# Reshaping a nanobody against a Klebsiella glycosyltransferase

The starting design is a 117-residue nanobody that sits across helices, strands and loops of a glycosyltransferase from Klebsiella pneumoniae. All structures and binding outcomes here are computed, not measured.

Target: MVSGRIEPRKNQIRIINDLCTTNYKICFVGGANENNAIYFDKFMELINRFPNMMYLGKVSPEEMTRLYYKSKIHISASWFEVSSLVDLEAYYCGCSVISSKNGYTSELLGERVFYFDPKENENLSAVVGDAMKAIPVKDYKEFIAMHHDWEINSLKLLRDLEYKIEGRNV

Starting design: EVQLVESGGGLVQTGGSLRLSCTASGSISDFLQMGWYRQVPGTQYELVAGIYSEGHINYEDSVKGRFTISRDNAKNTLYLQMNSLKPEDTGMYYCAGFHRSTLERSWGQGTQVTVSS

Structure prediction before any mutation:
Amino acid sequence: MVSGRIEPRKNQIRIINDLCTTNYKICFVGGANENNAIYFDKFMELINRFPNMMYLGKVSPEEMTRLYYKSKIHISASWFEVSSLVDLEAYYCGCSVISSKNGYTSELLGERVFYFDPKENENLSAVVGDAMKAIPVKDYKEFIAMHHDWEINSLKLLRDLEYKIEGRNV
Amino acid sequence: EVQLVESGGGLVQTGGSLRLSCTASGSISDFLQMGWYRQVPGTQYELVAGIYSEGHINYEDSVKGRFTISRDNAKNTLYLQMNSLKPEDTGMYYCAGFHRSTLERSWGQGTQVTVSS
Repeated sequence: MVSGRIEPRKNQIRIINDLCTTNYKICFVGGANENNAIYFDKFMELINRFPNMMYLGKVSPEEMTRLYYKSKIHISASWFEVSSLVDLEAYYCGCSVISSKNGYTSELLGERVFYFDPKENENLSAVVGDAMKAIPVKDYKEFIAMHHDWEINSLKLLRDLEYKIEGRNV
Repeated sequence: EVQLVESGGGLVQTGGSLRLSCTASGSISDFLQMGWYRQVPGTQYELVAGIYSEGHINYEDSVKGRFTISRDNAKNTLYLQMNSLKPEDTGMYYCAGFHRSTLERSWGQGTQVTVSS
């Protein structure tokens, strides 16, 4: 699963190019960005070319949560991220997460997730292979319900909450 | 298991019109995405028109202004109105959708569209 607006910063085209020849079924979820029409048209051309690639458009928050719970892997390959709430949401819904190295997810989740650097010439399929072997994370539905007001997008604040929860008992 | 069944294909002359219909065995409102796909023999499938759960629509460039996708939830039917048909529109047309509960894409058996010059 790949979530986010369809735009160059999110780097969805790299994900398609690296995984198009694999047997992985990949769904892309997020609204089109009219200011990036050339990028969106290229993205759709690739989606339509490869039968293992699916674009679902923008979905309700309820459907987003259902998709997270049913997905094995969540991928972010962004060129740049200040804050990635989707990485955290996917992680706490039980996905194995592949996060971009160019964001703050490492400050919050550390070695709990896998990392991909879009600036490097490494193939994403190798990282996906490693993530597929990972044991599913615990379901933290109660933690997410306690923090449903995600409007506070401080990676440092989220890290402090995560550290307190993860450091408790064992 | 959800089944999709296409109808409305056939032979038509250049400049003519056809209306394709796709009926689901379950509710079409349970699909997060539905679309019409076509395949010219020896080629890959291509999306002709797609409709998404929040109502936005995407068309392939070559059919924009000529084709219209629509969904009637009361009749449990997806439509493709094809106007100003050209010989290059000839192919097998498939209805497909991504079901919210199974997270699988379902395909119909297809309906043939043939446009003669």

Numbering is sequential along each chain, not by an antibody scheme. In the binder's CDR3 loop, Phe98 rests on target Met54 and Leu56, while Arg100 forms a salt bridge with target Glu63. CDR2's Tyr52 lies along target Tyr55, Leu56 and Gly57. CDR1's Leu32 meets target Glu63, and framework Leu47 touches target Asn48.

## 1. L32I and E54R

With L32I and E54R, the design ranks far worse than the start. Binder Leu32 and Glu54 originally touch target Glu63 and Lys58 respectively, and the variant cannot be placed reliably. Arginine may repel that lysine, but neither swap is tested alone.

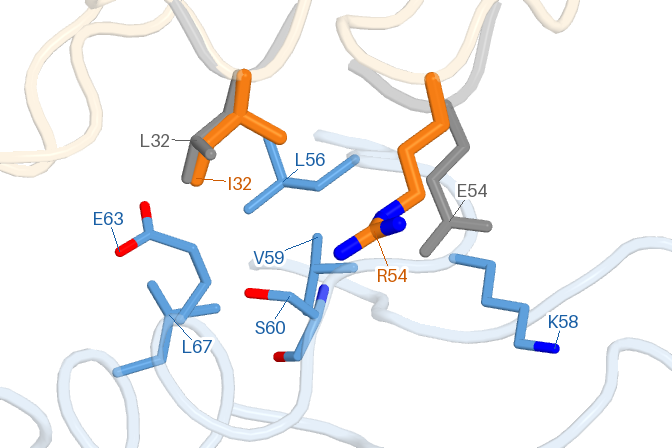
L32I and E54R overlaid on the earlier pose, old side chains gray and new orange, with target Leu56, Lys58, Val59 and Glu63 in blue. Each close-up shows one of several predicted models, with close polar atoms joined by dashes; the text counts only contacts that most of the models share.

## 2. T102L

T102L in CDR3 leaves the ranking about level, so the start remains the running best. Threonine has no lasting contact, and leucine only grazes target Lys70. Contacts gained elsewhere, with target Phe40, Pro51 and Val59, may offset losses such as the salt bridge to target Lys25.

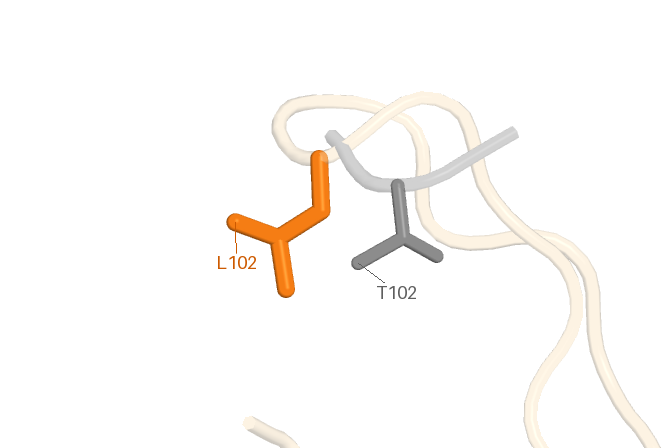
T102L, with no target residue near enough to draw.

## 3. Y52F and F98L

Pairing Y52F with F98L is far inferior by the score. Both original rings lie against target Leu56 and its neighbors, and no dependable binding position remains. Though conservative, the swaps remove a hydroxyl and an aromatic ring, either of which could matter.

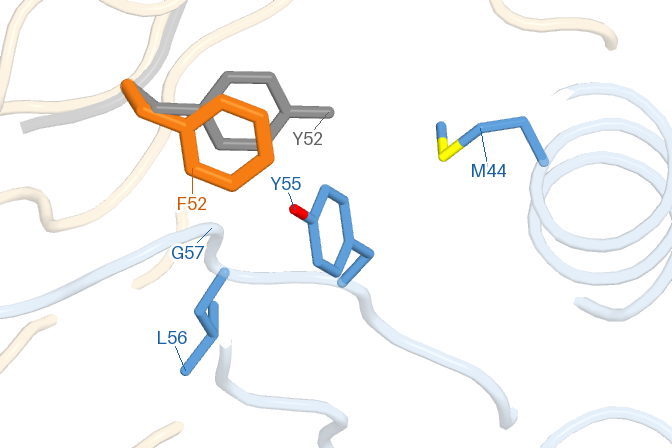
Y52F overlaid on the earlier pose, near target Met44, Tyr55, Leu56 and Gly57.

## 4. R105Q

R105Q in CDR3 ranks better and becomes the running best. Glutamine keeps arginine's contact with target Met54. Elsewhere, binder Leu47 gains a backbone hydrogen bond with target Asn48, and binder Gln44 and His56 reach target Pro51 and Phe40, though losses include the salt bridge to target Lys25. A shorter, neutral side chain may let the framework settle closer.

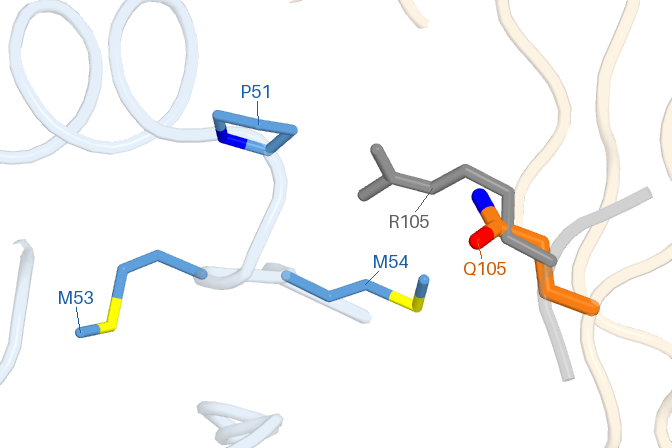
R105Q beside target Pro51, Met53 and Met54.

## 5. N58D

The CDR2 swap N58D is expected to give a weaker binder. Asparagine touches target Met44 and hydrogen-bonds to target Asn48, whereas aspartate keeps only the first contact. Binder Leu47 loses its backbone bond too. This helix probably suits a neutral amide, which can donate a hydrogen bond where aspartate cannot.

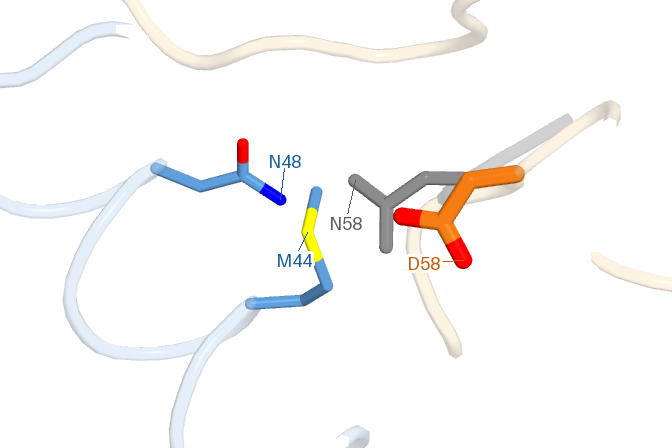
N58D beside target Met44 and Asn48.

## 6. L32F and L103E

Together, L32F and L103E rank far worse. In the running best, binder Leu32 meets target Val59 and Glu63, while binder Leu103 nestles against target Arg66, Leu67 and Lys70. The variant's placement is uncertain, perhaps because phenylalanine crowds its site or glutamate brings charge against nonpolar surface.

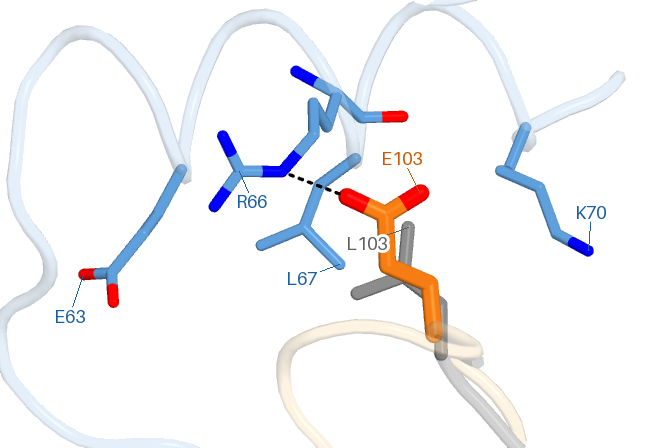
L103E near target Glu63, Arg66, Leu67 and Lys70.

## 7. I28V and S101L

The design with I28V and S101L is superior by the score, and both swaps carry forward. CDR1 position 28 has no stable target contact either way, and CDR3 position 101 still only brushes target Arg66. The contacts do not explain the gain.

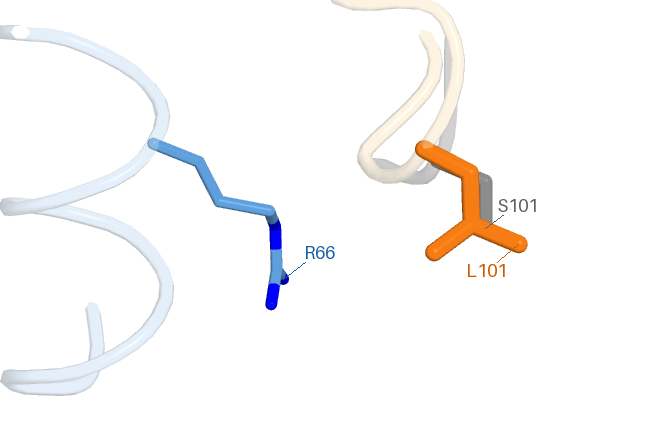
S101L beside target Arg66.

## 8. L32N and Q33A

L32N with Q33A is expected to make a far weaker binder. Beforehand, binder Leu32 touches target Val59 and Glu63, and binder Gln33 touches target Leu56. Afterward, no convincing arrangement emerges. A polar asparagine and a small alanine may cover this partly hydrophobic patch poorly.

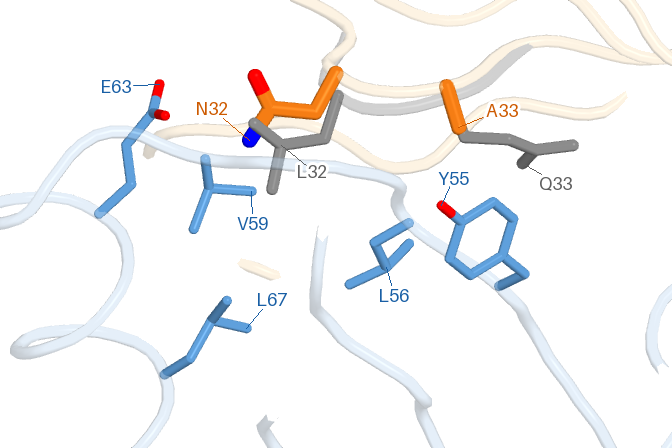
L32N and Q33A overlaid on the earlier pose, near target Leu56, Val59 and Glu63.

## 9. H56V

H56V in CDR2 roughly ties the running best and is not kept. Valine gives up histidine's contact with target Phe40. New bonds to target Lys58 may compensate: binder Ser53 hydrogen-bonds to its backbone, and binder Glu54 pairs with its charge.

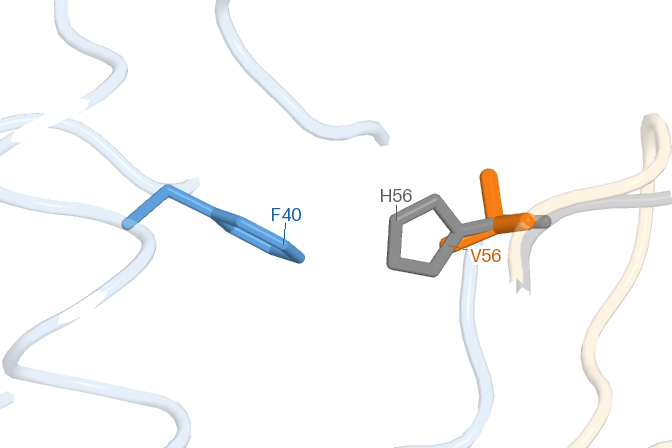
H56V beside target Phe40.

## 10. S29L and H56F

Combining S29L and H56F ranks better, giving a new running best. CDR1 position 29 makes no steady contact before or after. Binder Phe56 keeps histidine's contact with target Phe40 and adds target Tyr55, while binder Gln44 and Glu54 gain hydrogen bonds to the backbones of target Arg49 and Lys58. Aromatic packing is a plausible cause, though the swaps are not separated.

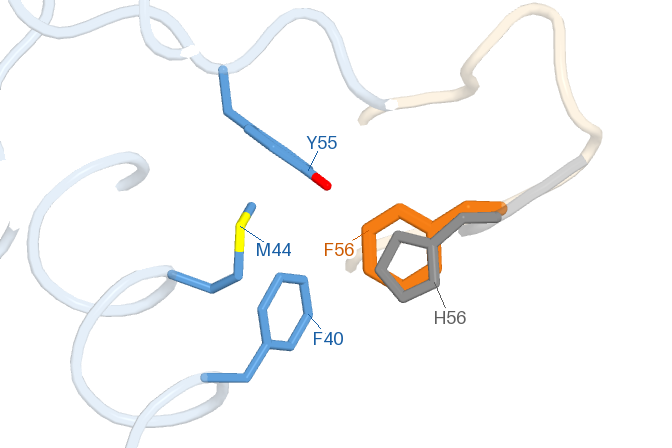
H56F beside target Phe40, Met44 and Tyr55.

## 11. E54L and L101R

By the score, E54L plus L101R is far inferior. Binder Leu54 touches target Lys58 but cannot reproduce glutamate's hydrogen bond to its backbone. Binder Arg101 loses leucine's faint contact with target Arg66. The missing bond, or a more positive binder facing these basic residues, could be responsible.

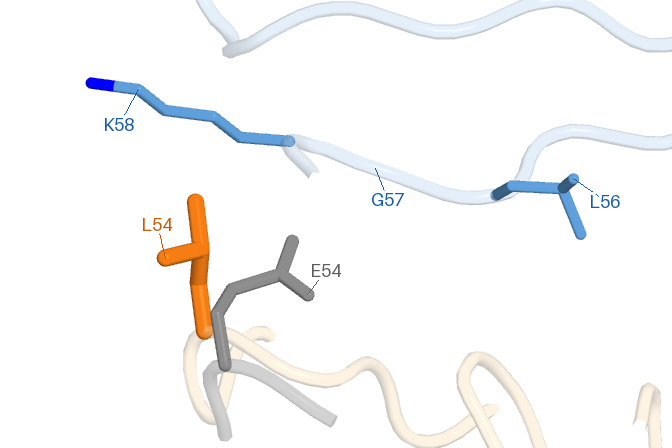
E54L beside target Leu56, Gly57 and Lys58.

## 12. L32R and R100H

Swapping in L32R and R100H ranks far worse. Binder Leu32's contact with target Val59 and binder Arg100's salt bridge to target Glu63 give way to an unreliable model. Arginine likely fits the nonpolar site badly, and histidine, short and mostly neutral, is a poor charge partner.

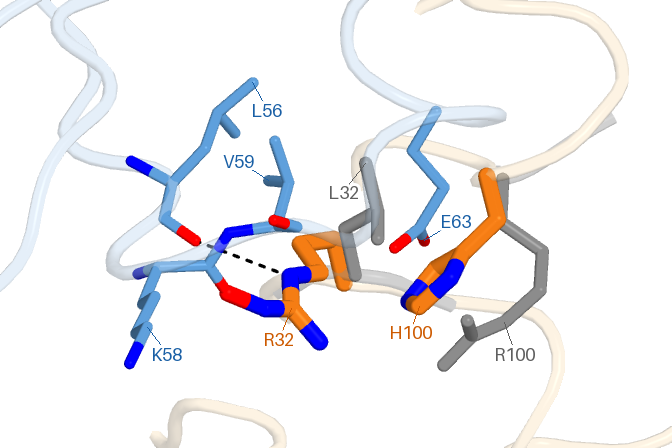
L32R and R100H near target Leu56, Lys58, Val59 and Glu63.

## 13. F98T and L103V

A weaker binder is expected from F98T and L103V. Binder Phe98 spans target Cys27, Met54, Leu56 and Leu67, but threonine reaches only Leu56. Binder Val103 retains leucine's partners, which suggests, without proving, that the lost ring costs more.

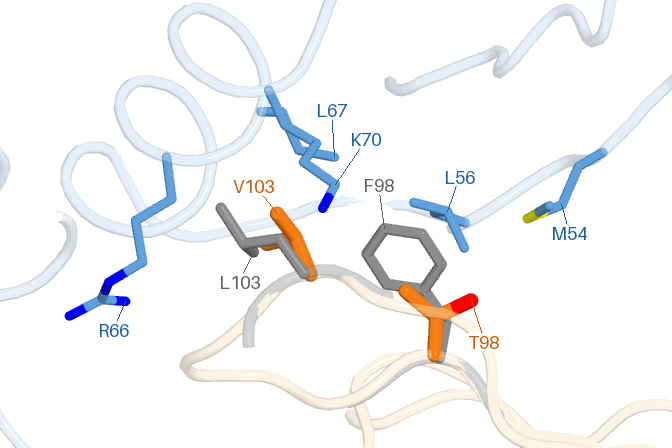
F98T and L103V near target Met54, Leu56, Arg66, Leu67 and Lys70, with the old binder overlaid on the new pose.

## 14. Q33R and N58P

Q33R with N58P is far inferior by the score. Where glutamine only skims the surface, binder Arg33 leans on target Leu56 and hydrogen-bonds to the backbone of target Tyr55. Binder Pro58, however, loses the bond to target Asn48, and framework links to target Asn48, Arg49 and Pro51 break. The resemblance to N58D hints that binder Asn58 helps seat the framework.

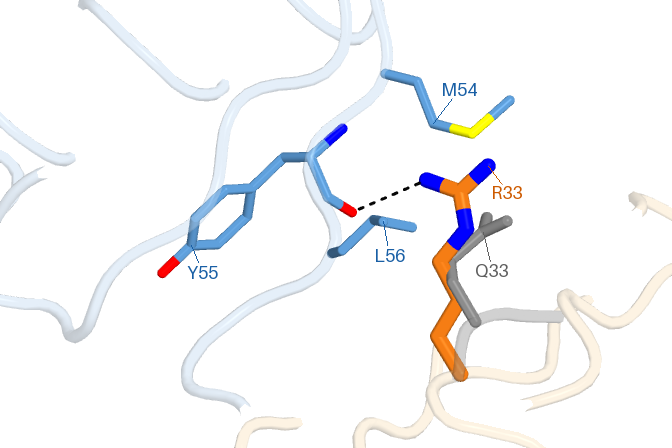
Q33R beside target Met54, Tyr55 and Leu56.

## 15. Y52E and L103A

The design carrying Y52E and L103A ranks far worse. Glutamate scarcely reaches target Tyr55 and Leu56, which tyrosine covers, and alanine loses target Leu67. Framework hydrogen bonds disappear as well. Both swaps remove nonpolar surface, a likely source of the drop.

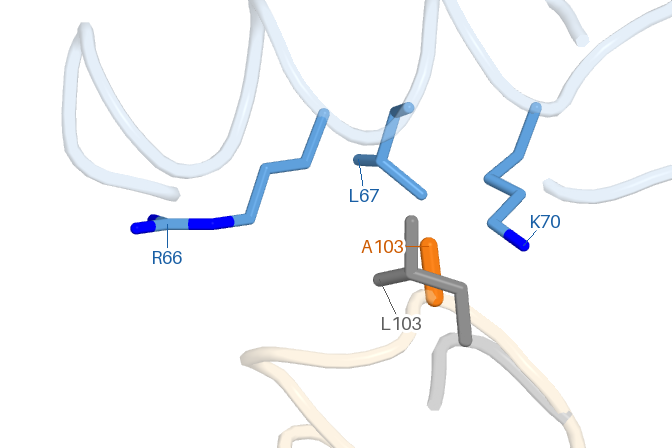
L103A beside target Arg66, Leu67 and Lys70.

## 16. Y52R and R100K

Y52R and R100K yield what is expected to be a far weaker binder, with no trustworthy pose. Arginine probably cannot replace the ring lying on target Tyr55 and Leu56. Lysine keeps the charge that pairs with target Glu63, but has less reach.

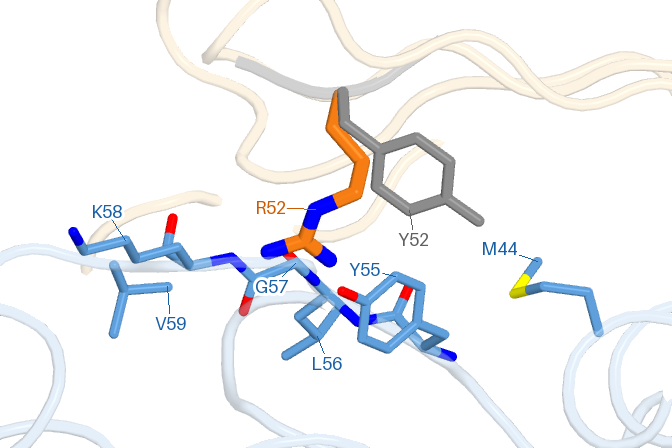
Y52R overlaid on the earlier pose, near target Met44, Tyr55, Leu56 and Lys58.

## 17. F98K and R100K

F98K alongside R100K ranks far worse, and the binder's position becomes unclear. Replacing phenylalanine with a charge among target Cys27, Met54, Leu56 and Leu67 is probably costly. Since R100K never appears alone, its effect on the salt bridge to target Glu63 stays unknown.

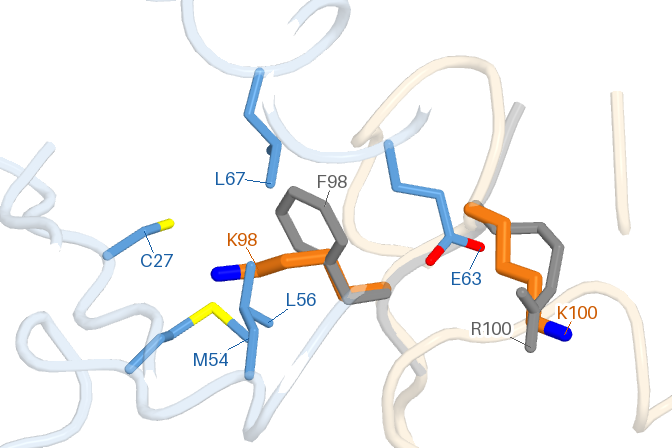
F98K and R100K overlaid on the earlier pose, near target Cys27, Met54, Leu56, Glu63 and Leu67.

## 18. L103A and Q105D

With L103A and Q105D, the design is inferior by the score. Alanine keeps target Lys70 but loses target Arg66 and Leu67. Aspartate trades glutamine's contact with target Met54 for a salt bridge to target Lys25, apparently too little to repay the lost packing.

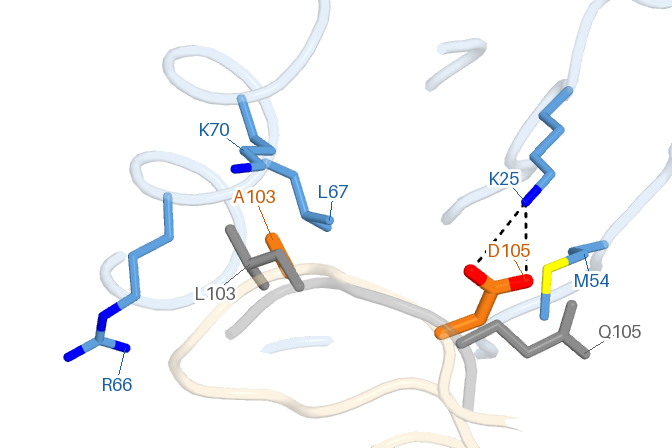
L103A and Q105D near target Lys25, Met54, Arg66, Leu67 and Lys70.

## What this target wants

Design 10 is the overall best. It carries I28V, S29L, H56F, S101L and R105Q, ranks far better than the start, and has a confidently predicted interface.

Final design: EVQLVESGGGLVQTGGSLRLSCTASGSVLDFLQMGWYRQVPGTQYELVAGIYSEGFINYEDSVKGRFTISRDNAKNTLYLQMNSLKPEDTGMYYCAGFHRLTLEQSWGQGTQVTVSS

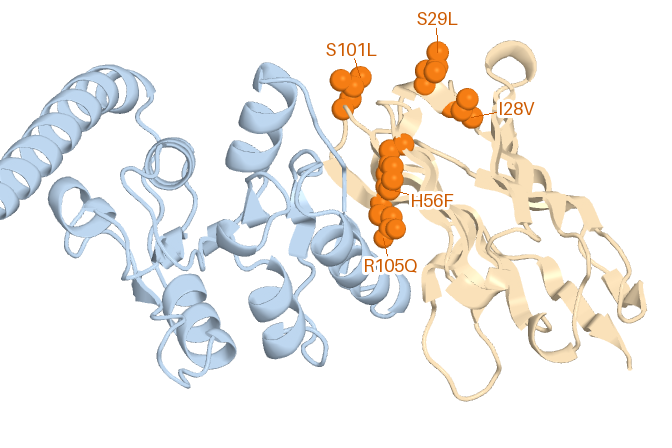
The final complex, target pale blue and binder pale orange, with side chains changed from the start as orange spheres.

The predictions favor a hydrophobic center. Binder Phe98 covers the patch around target Met54 and Leu56, binder Tyr52 lies on target Tyr55 and Leu56, and binder Phe56 meets target Phe40 and Tyr55. Leucines suit binder positions 32 and 103, facing target Val59 and the helix around target Leu67.

Around that center, they favor matched polar groups on the binder: Asn58 and the Leu47 backbone for target Asn48, Glu54 for the backbone of target Lys58, Arg100 for target Glu63, and neutral Gln105 beside target Met54.

They disfavor shrinking or charging the central side chains and losing the amide at binder position 58. Most of this evidence comes from paired swaps, so the clearest individual preferences are Gln105 over arginine and Asn58 over aspartate.